Side chains at the interface of a minibinder and NuoE

The target is bacterial NADH-quinone oxidoreductase subunit NuoE: MAQEAGRRFEKVIQILDGHHRDRTRLVPILQAVQEEYRFLPEEVMTLVATSLGISPAKVYGVATFYSHFALQPKGKYVIRVCDGTACHVKGSQDLVDALQAKLGLGGARKTTPDMMFTLETVSCLGACGLAPAMVVNEDVHGQVGPDQACEILEGIRQQEGM

The starting binder has 80 residues: PHHYNHLPKGLREVLLEFKRNFDEKARIIRKNAEKFGDPEIEKQIKILEKLKKEPLKFMKRKGIKSKKDFQDHIFDVLIN

A model of the two together, with the target as the first chain:
């Protein structure tokens, strides 16, 4: 278990060693960890904390307070749907519901277990004239109904060999 | 908002973001502190509450004049 965890987190240990396990370098250390893992996993933050002799709560506090740190995993494809008042009138909630059902997401879970998709709602995409709109990473899909949204996701899954 | 227009742009932006998000971030930090059994983090949160409530007075007292100064102070408070 400890040896397997050491192998699993070898890159984190390299990052810590490269910063001389210096607690004043916590922010650069967390930045490098996020570059490797695309977010800050709790178990990795705990390893960083114990390695630097800092309370995990303090490391979590730094990670929470610096806005550029992601405490939740982001999938390879990040899907954004507007849930603002104007977009809601045009049926964006039906779009969100369909995507949640298709991806098996809901509640606090925003990212699929295979790390392929993240579903987010935002208050404005800047594309209200195209509502209901869905943005996949940088690709904008305007006037997208629930069935069309699911077809787009299925197309992405086929491209990824899923 | 217009009360901070005299501040450097980078400092003003991080201050406004700090004020906007403080209550939610503090709630999250307190929740995690209970999980890890670290009651000392509440002292740090209370110091940051003073910055939220009277930012110009606080920043003058601490010599905070830039975005970097602001971020370094947040780090120092949270860690120490």
């Amino acid at each position: 278990m400890a040896q397997e965890a050491g192998r699993r987190f070898e890159k984190v240990i390299q990052i810590l060693d490269g910063h001389h396990r210096d607690r004043t370098r916590l922010v650069p250390i967390l930045q490098a960890v996020q570059e490797e893992y695309r977010f800050l996993p709790e178990e990795v933050m705990t390893l960083v904390a114990t390695s630097l002799g800092i309370s995990p709560a303090k490391v979590y506090g730094v990670a929470t307070f610096y806005s550029h740190f992601a405490l939740q995993p982001k999938g390879k494809y990040v899907i954004r749907v507007c849930d603002g008042t104007a977009c809601h009138v045009k049926g964006s909630q039906d779009l969100v519901d369909a995507l949640q059902a298709k991806l098996g997401l809901g509640g606090a879970r925003k990212t699929t277990p295979d790390m392929m998709f993240t579903l987010e709602t935002v208050s404005c995409l800047g594309a209200c004239g195209l509502a209901p709109a869905m943005v996949v990473n940088e690709d904008v899909h305007g006037q997208v109904g629930p069935d069309q949204a699911c077809e787009i996701l299925e197309g992405i899954r086929q491209q990824e060999g899923m | 908002p217009h009360h901070y227009n005299h501040l450097p742009k980078g400092l003003r932006e991080v201050l406004l973001e700090f004020k906007r998000n403080f209550d939610e971030k503090a709630r999250i930090i307190r929740k995690n502190a209970e999980k890890f059994g670290d009651p000392e983090i509440e002292k740090q949160i209370k110091i940051l509450e003073k910055l939220k409530k009277e930012p110009l007075k606080f920043m003058k007292r601490k010599g905070i004049k830039s975005k970097k100064d602001f971020q370094d102070h947040i780090f120092d408070v949270l860690i120490n």

The site is mostly helical. Target G61, V62, T64 and F65 form a largely nonpolar surface, with L26 and V27 nearby and charged E42 and K58 at its margins. All structures and binding changes here are computed, not measured in a lab. Each step mutates the current lead, the best binder so far, and only improvements carry forward.

Binder loop residue D38 hydrogen-bonds to target S55 and rests against A57. What is the verdict on D38N? Detrimental, by prediction. No reliable pose emerges, but asparagine is similar in size, so the charge probably matters.

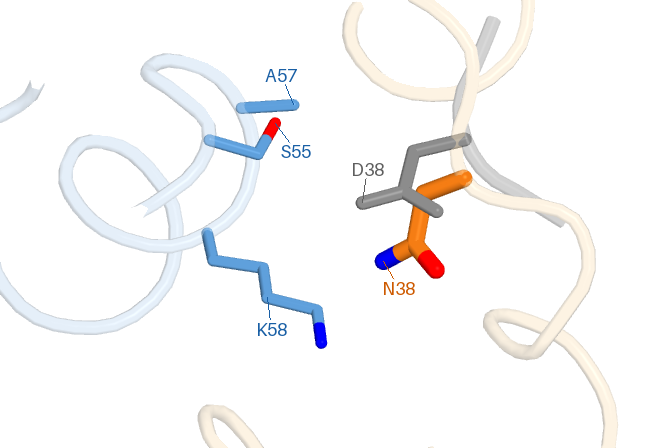
D38N near target S55, A57 and K58, with the old side chain gray, the new one orange and target residues blue. In every panel, a dashed line is a polar contact in that particular model; the description keeps to bonds found in a majority of the models.

Binder E17, in helix 1, hydrogen-bonds to target S67. Suppose we introduce E17S: is binding predicted to drop? No, it stays about level. Serine finds no lasting contact, so that hydrogen bond seems dispensable.

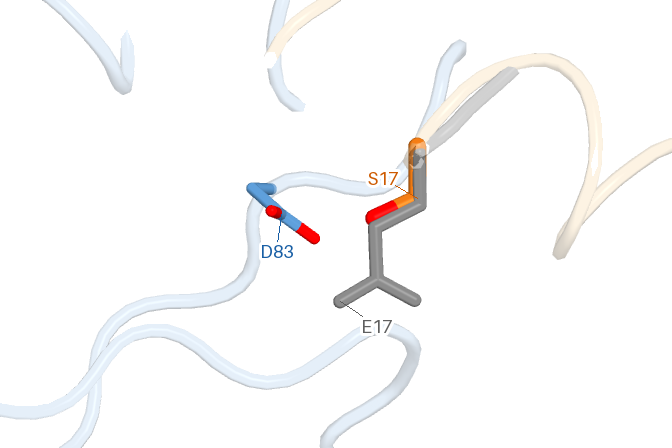
E17S with target D83, the old binder overlaid on the new pose.

Binder L78, in helix 4, lies against target V62 and F65. Does L78F weaken or strengthen the grip? It strengthens the predicted grip, and this becomes the current lead. The ring also reaches target G61, plausibly filling space that glycine leaves open. Elsewhere, binder D38 and E40 engage target K58, while a few helix 1 contacts disappear.

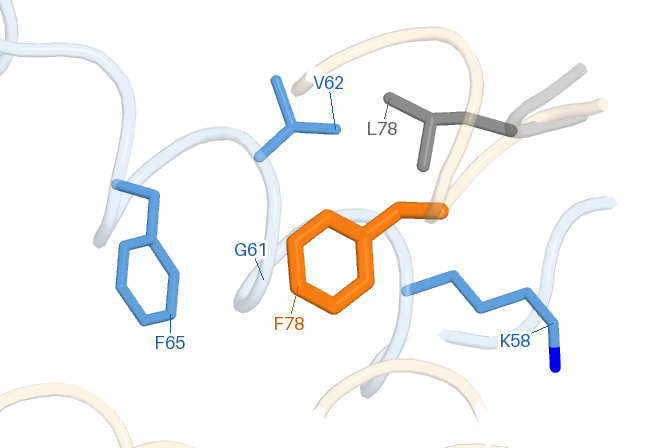
L78F with target K58, G61, V62 and F65.

In binder helix 1, A33 grazes target A57, and F36 meets target P56. Are A33W and F36Y together likely to reinforce the interaction? No, they are predicted to undermine it severely. There is no dependable pose; crowding is plausible, but this step cannot separate the mutations.

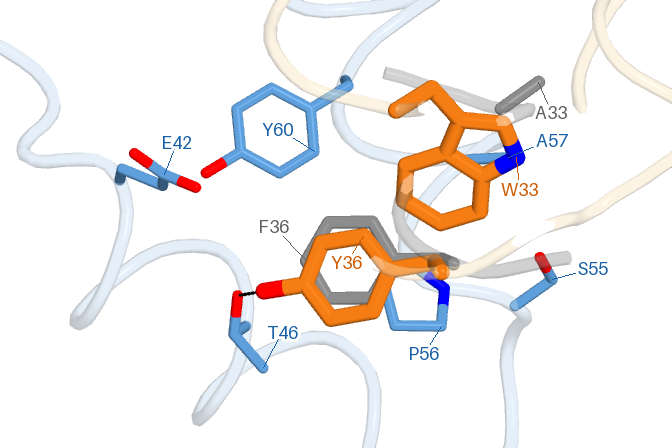
A33W and F36Y near target P56, A57 and Y60.

Binder K67, in helix 4, has no stable target contact. Can you tell whether K67Q improves or worsens binding? Neither; the prediction looks neutral. Glutamine only brushes target H68, suggesting a peripheral position.

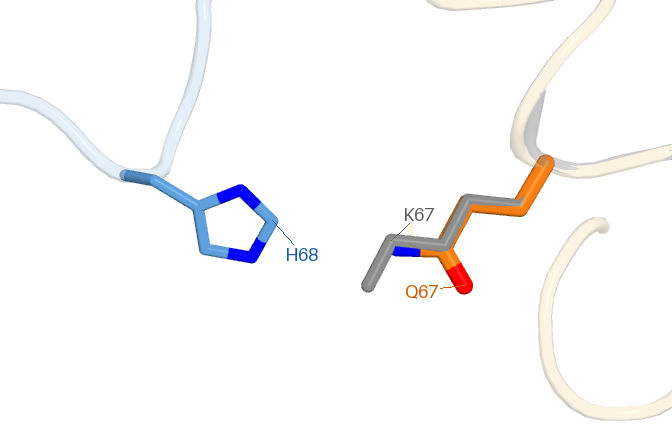
K67Q with target H68, the old binder overlaid on the new pose.

Binder F22 in helix 1 and I74 in helix 4 both press against target F65. Does F22K with I74R leave binding unchanged? No, predicted binding falls sharply, with no reliable pose. Burying charges around an aromatic ring is probably costly, though either mutation could be responsible.

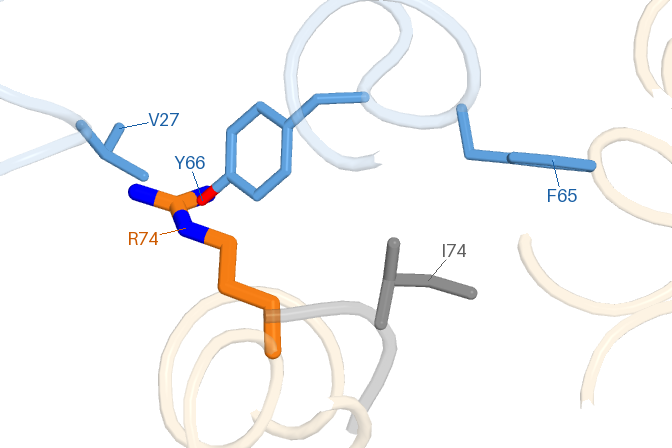
I74R near target V27, F65 and Y66, the variant overlaid on the earlier pose.

Binder I41, in helix 2, touches target A57 and K58. Your verdict on I41A? Strongly detrimental, in the model. Alanine keeps neither contact, and binder E40 stops packing against target K58. A methyl group is probably too short to support this edge.

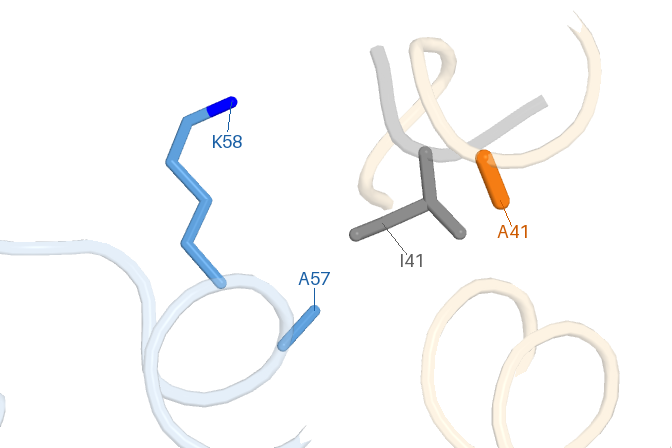
I41A with target A57 and K58.

Assume instead that this isoleucine, still against target A57 and K58, undergoes I41V. Is binding predicted to drop? Yes, though less steeply. Valine retains A57 but loses K58, as does binder E40's packing. The trend from isoleucine through valine to alanine suggests that reach matters.

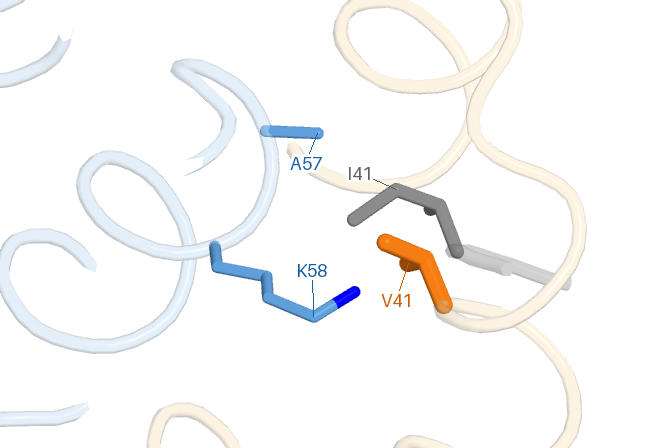
I41V with target A57 and K58.

In binder helix 1, F22 contacts target F65, while E24 skims target G107 and A108. Would F22V with E24Q weaken or strengthen the grip? Weaken it, the model says. Valine still meets F65, glutamine has no steady partner, and binder D38 and E40 lose their salt bridges to target K58. Those losses may explain the decline, but neither mutation is isolated.

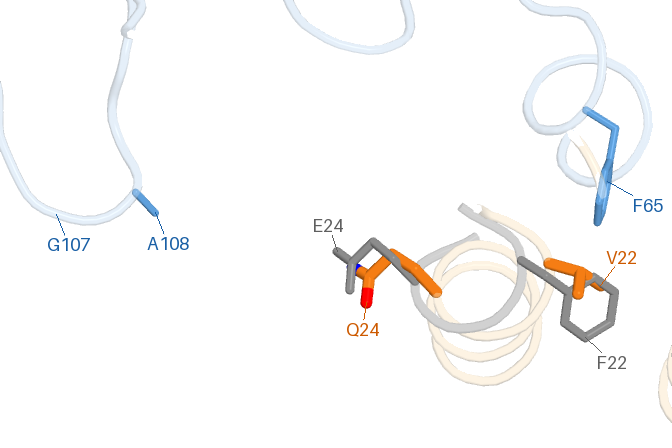
F22V and E24Q with target F65, G107 and A108.

Binder F75, in helix 4, covers target T24, L26 and V27. Is F75H likely to reinforce the interaction? No, predicted binding stays much as it is. Histidine only grazes target L26, V27 and V62, but a new hydrogen bond from binder K67 to target H68 may compensate.

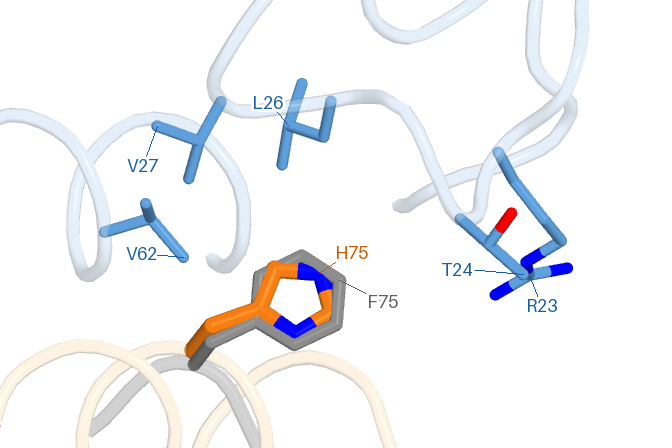
F75H near target T24, L26, V27 and V62.

Binder F78 sits against target G61, V62 and F65. Does F78M improve or worsen binding? It worsens predicted binding. Methionine touches the same residues, yet binder D38 and E40 lose contacts with target K58, and binder I79 leaves target I54. A rigid ring may seat the binder better than methionine or leucine does.

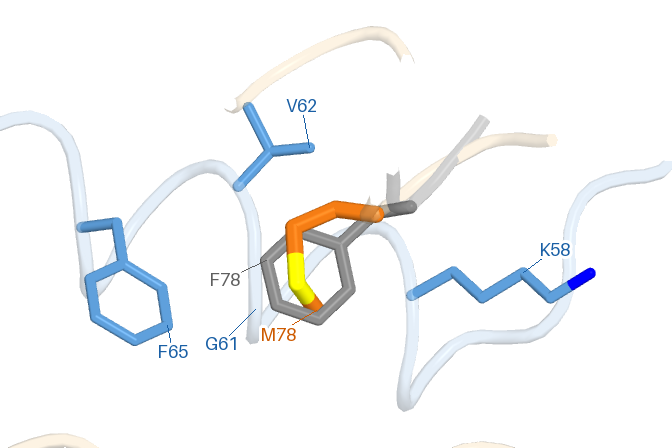
F78M with target K58, G61, V62 and F65.

Binder I29, in helix 1, meets target G61, T64 and F65; binder Q71, in helix 4, meets target Y66. Does I29V with Q71L leave binding unchanged? No, predicted binding rises, and both mutations enter the current lead. Each residue keeps its partners, so the contacts neither explain the gain nor assign the credit.

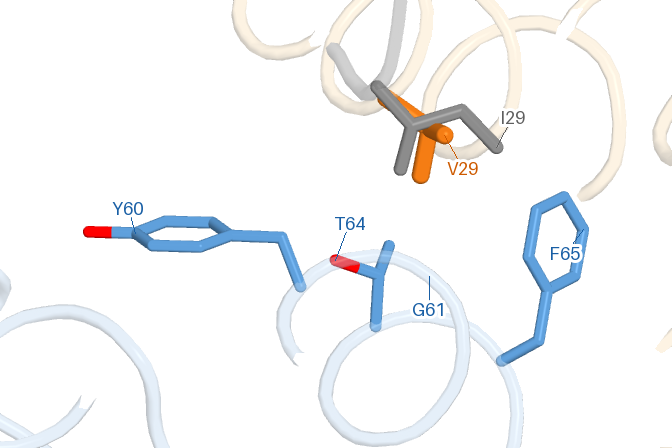
I29V with target Y60, G61, T64 and F65.

Binder N32, in helix 1, leans on target Y60. What is the verdict on N32K? Beneficial, by prediction, so it joins the current lead. Lysine keeps Y60 and adds a salt bridge to target E42, probably because it offers both length and positive charge. Binder K35 and F36 also settle against E42, and binder I28 against target T64.

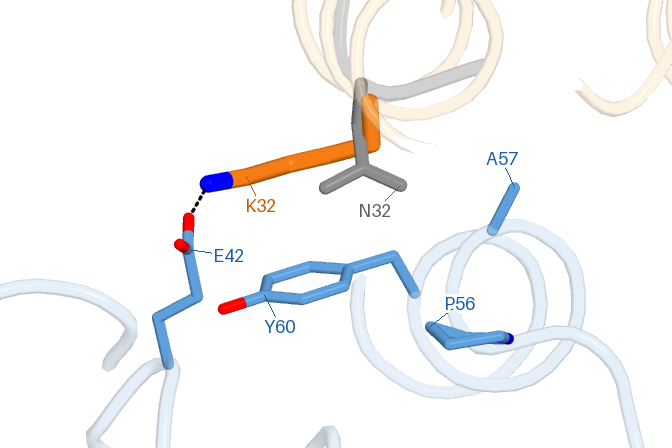
N32K with target E42, P56, A57 and Y60.

Binder E17 has no persistent target contact in the current lead. If we introduce E17D, is binding predicted to drop? No, it holds roughly level. Aspartate just brushes target S67 and S123; as with serine, the position appears tolerant.

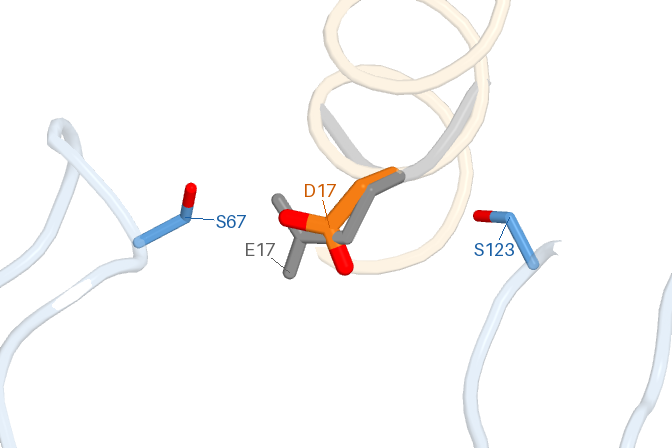
E17D with target S67 and S123, the old binder overlaid on the new pose.

Return to binder F22, resting against target F65. Would you say F22E weakens or strengthens the grip? It greatly weakens the predicted grip, leaving no trustworthy pose. This single mutation supports the inference that charge suits this nonpolar spot poorly.

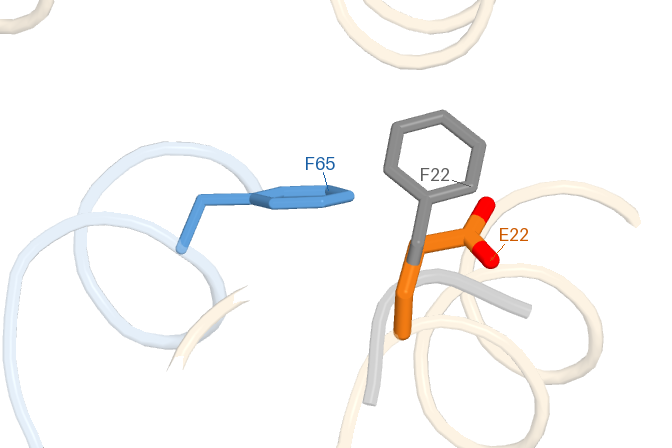
F22E with target F65, the variant overlaid on the earlier pose.

Binder A33 lightly touches target A57. Is A33F likely to reinforce the interaction? No, it is predicted to undermine it badly. The ring gains no stable contact, and binder F36 loses target E42. There is probably little room here, so tryptophan alone might have caused the earlier decline with A33W and F36Y.

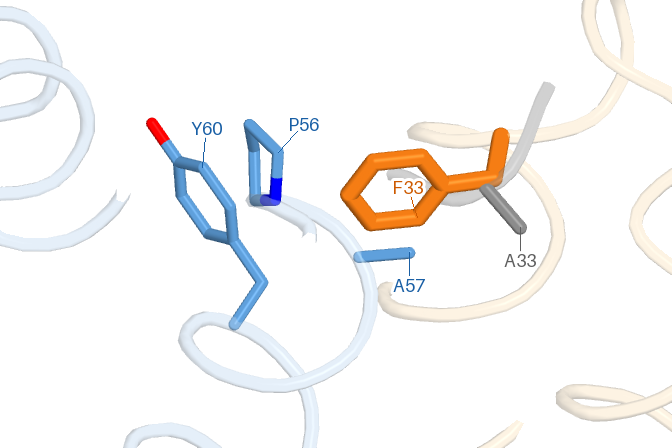
A33F with target P56, A57 and Y60.

Binder L71 lies against target Y66. Can you tell whether the reversal L71Q improves or worsens binding? Neither; the prediction is about neutral, and leucine stays. Glutamine still meets Y66, although binder I28 loses target T64. This points to I29V as the likelier source of the earlier paired gain.

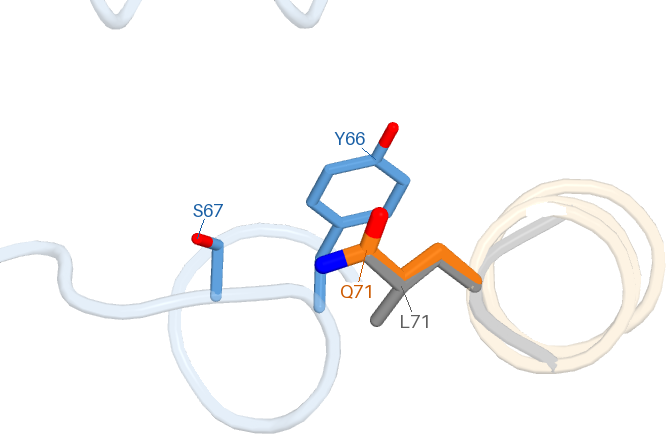
L71Q with target Y66 and S67, the old binder overlaid on the new pose.

The best design carries I29V, N32K, Q71L and L78F, has a confidently modelled interface, and is predicted to bind far better than the start: PHHYNHLPKGLREVLLEFKRNFDEKARIVRKKAEKFGDPEIEKQIKILEKLKKEPLKFMKRKGIKSKKDFLDHIFDVFIN

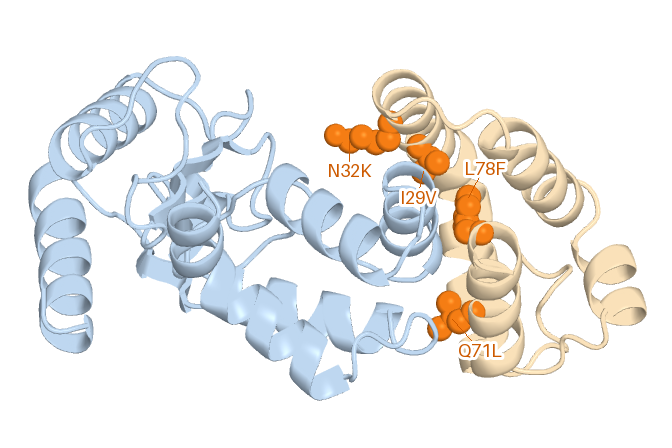
The final complex, with the target pale blue, the binder pale orange and side chains that differ from the start as orange spheres.

So what does this target want? The predictions favor a nonpolar enclosure for target F65, built from binder F18, F22, V29, L48, I74 and F78. Phenylalanine is preferred to leucine or methionine at binder position 78, and valine probably to isoleucine at 29. Around that core they favor complementary charges, with binder K32 and K35 facing target E42 and binder D38 and E40 facing target K58, plus isoleucine's full reach at binder position 41.

Binder positions 17, 67, 71 and 75 tolerate the alternatives tried. The predictions argue against bulky rings at 33, shorter side chains at 41, neutralizing D38, and placing charge at 22, or possibly 74, beside target F65.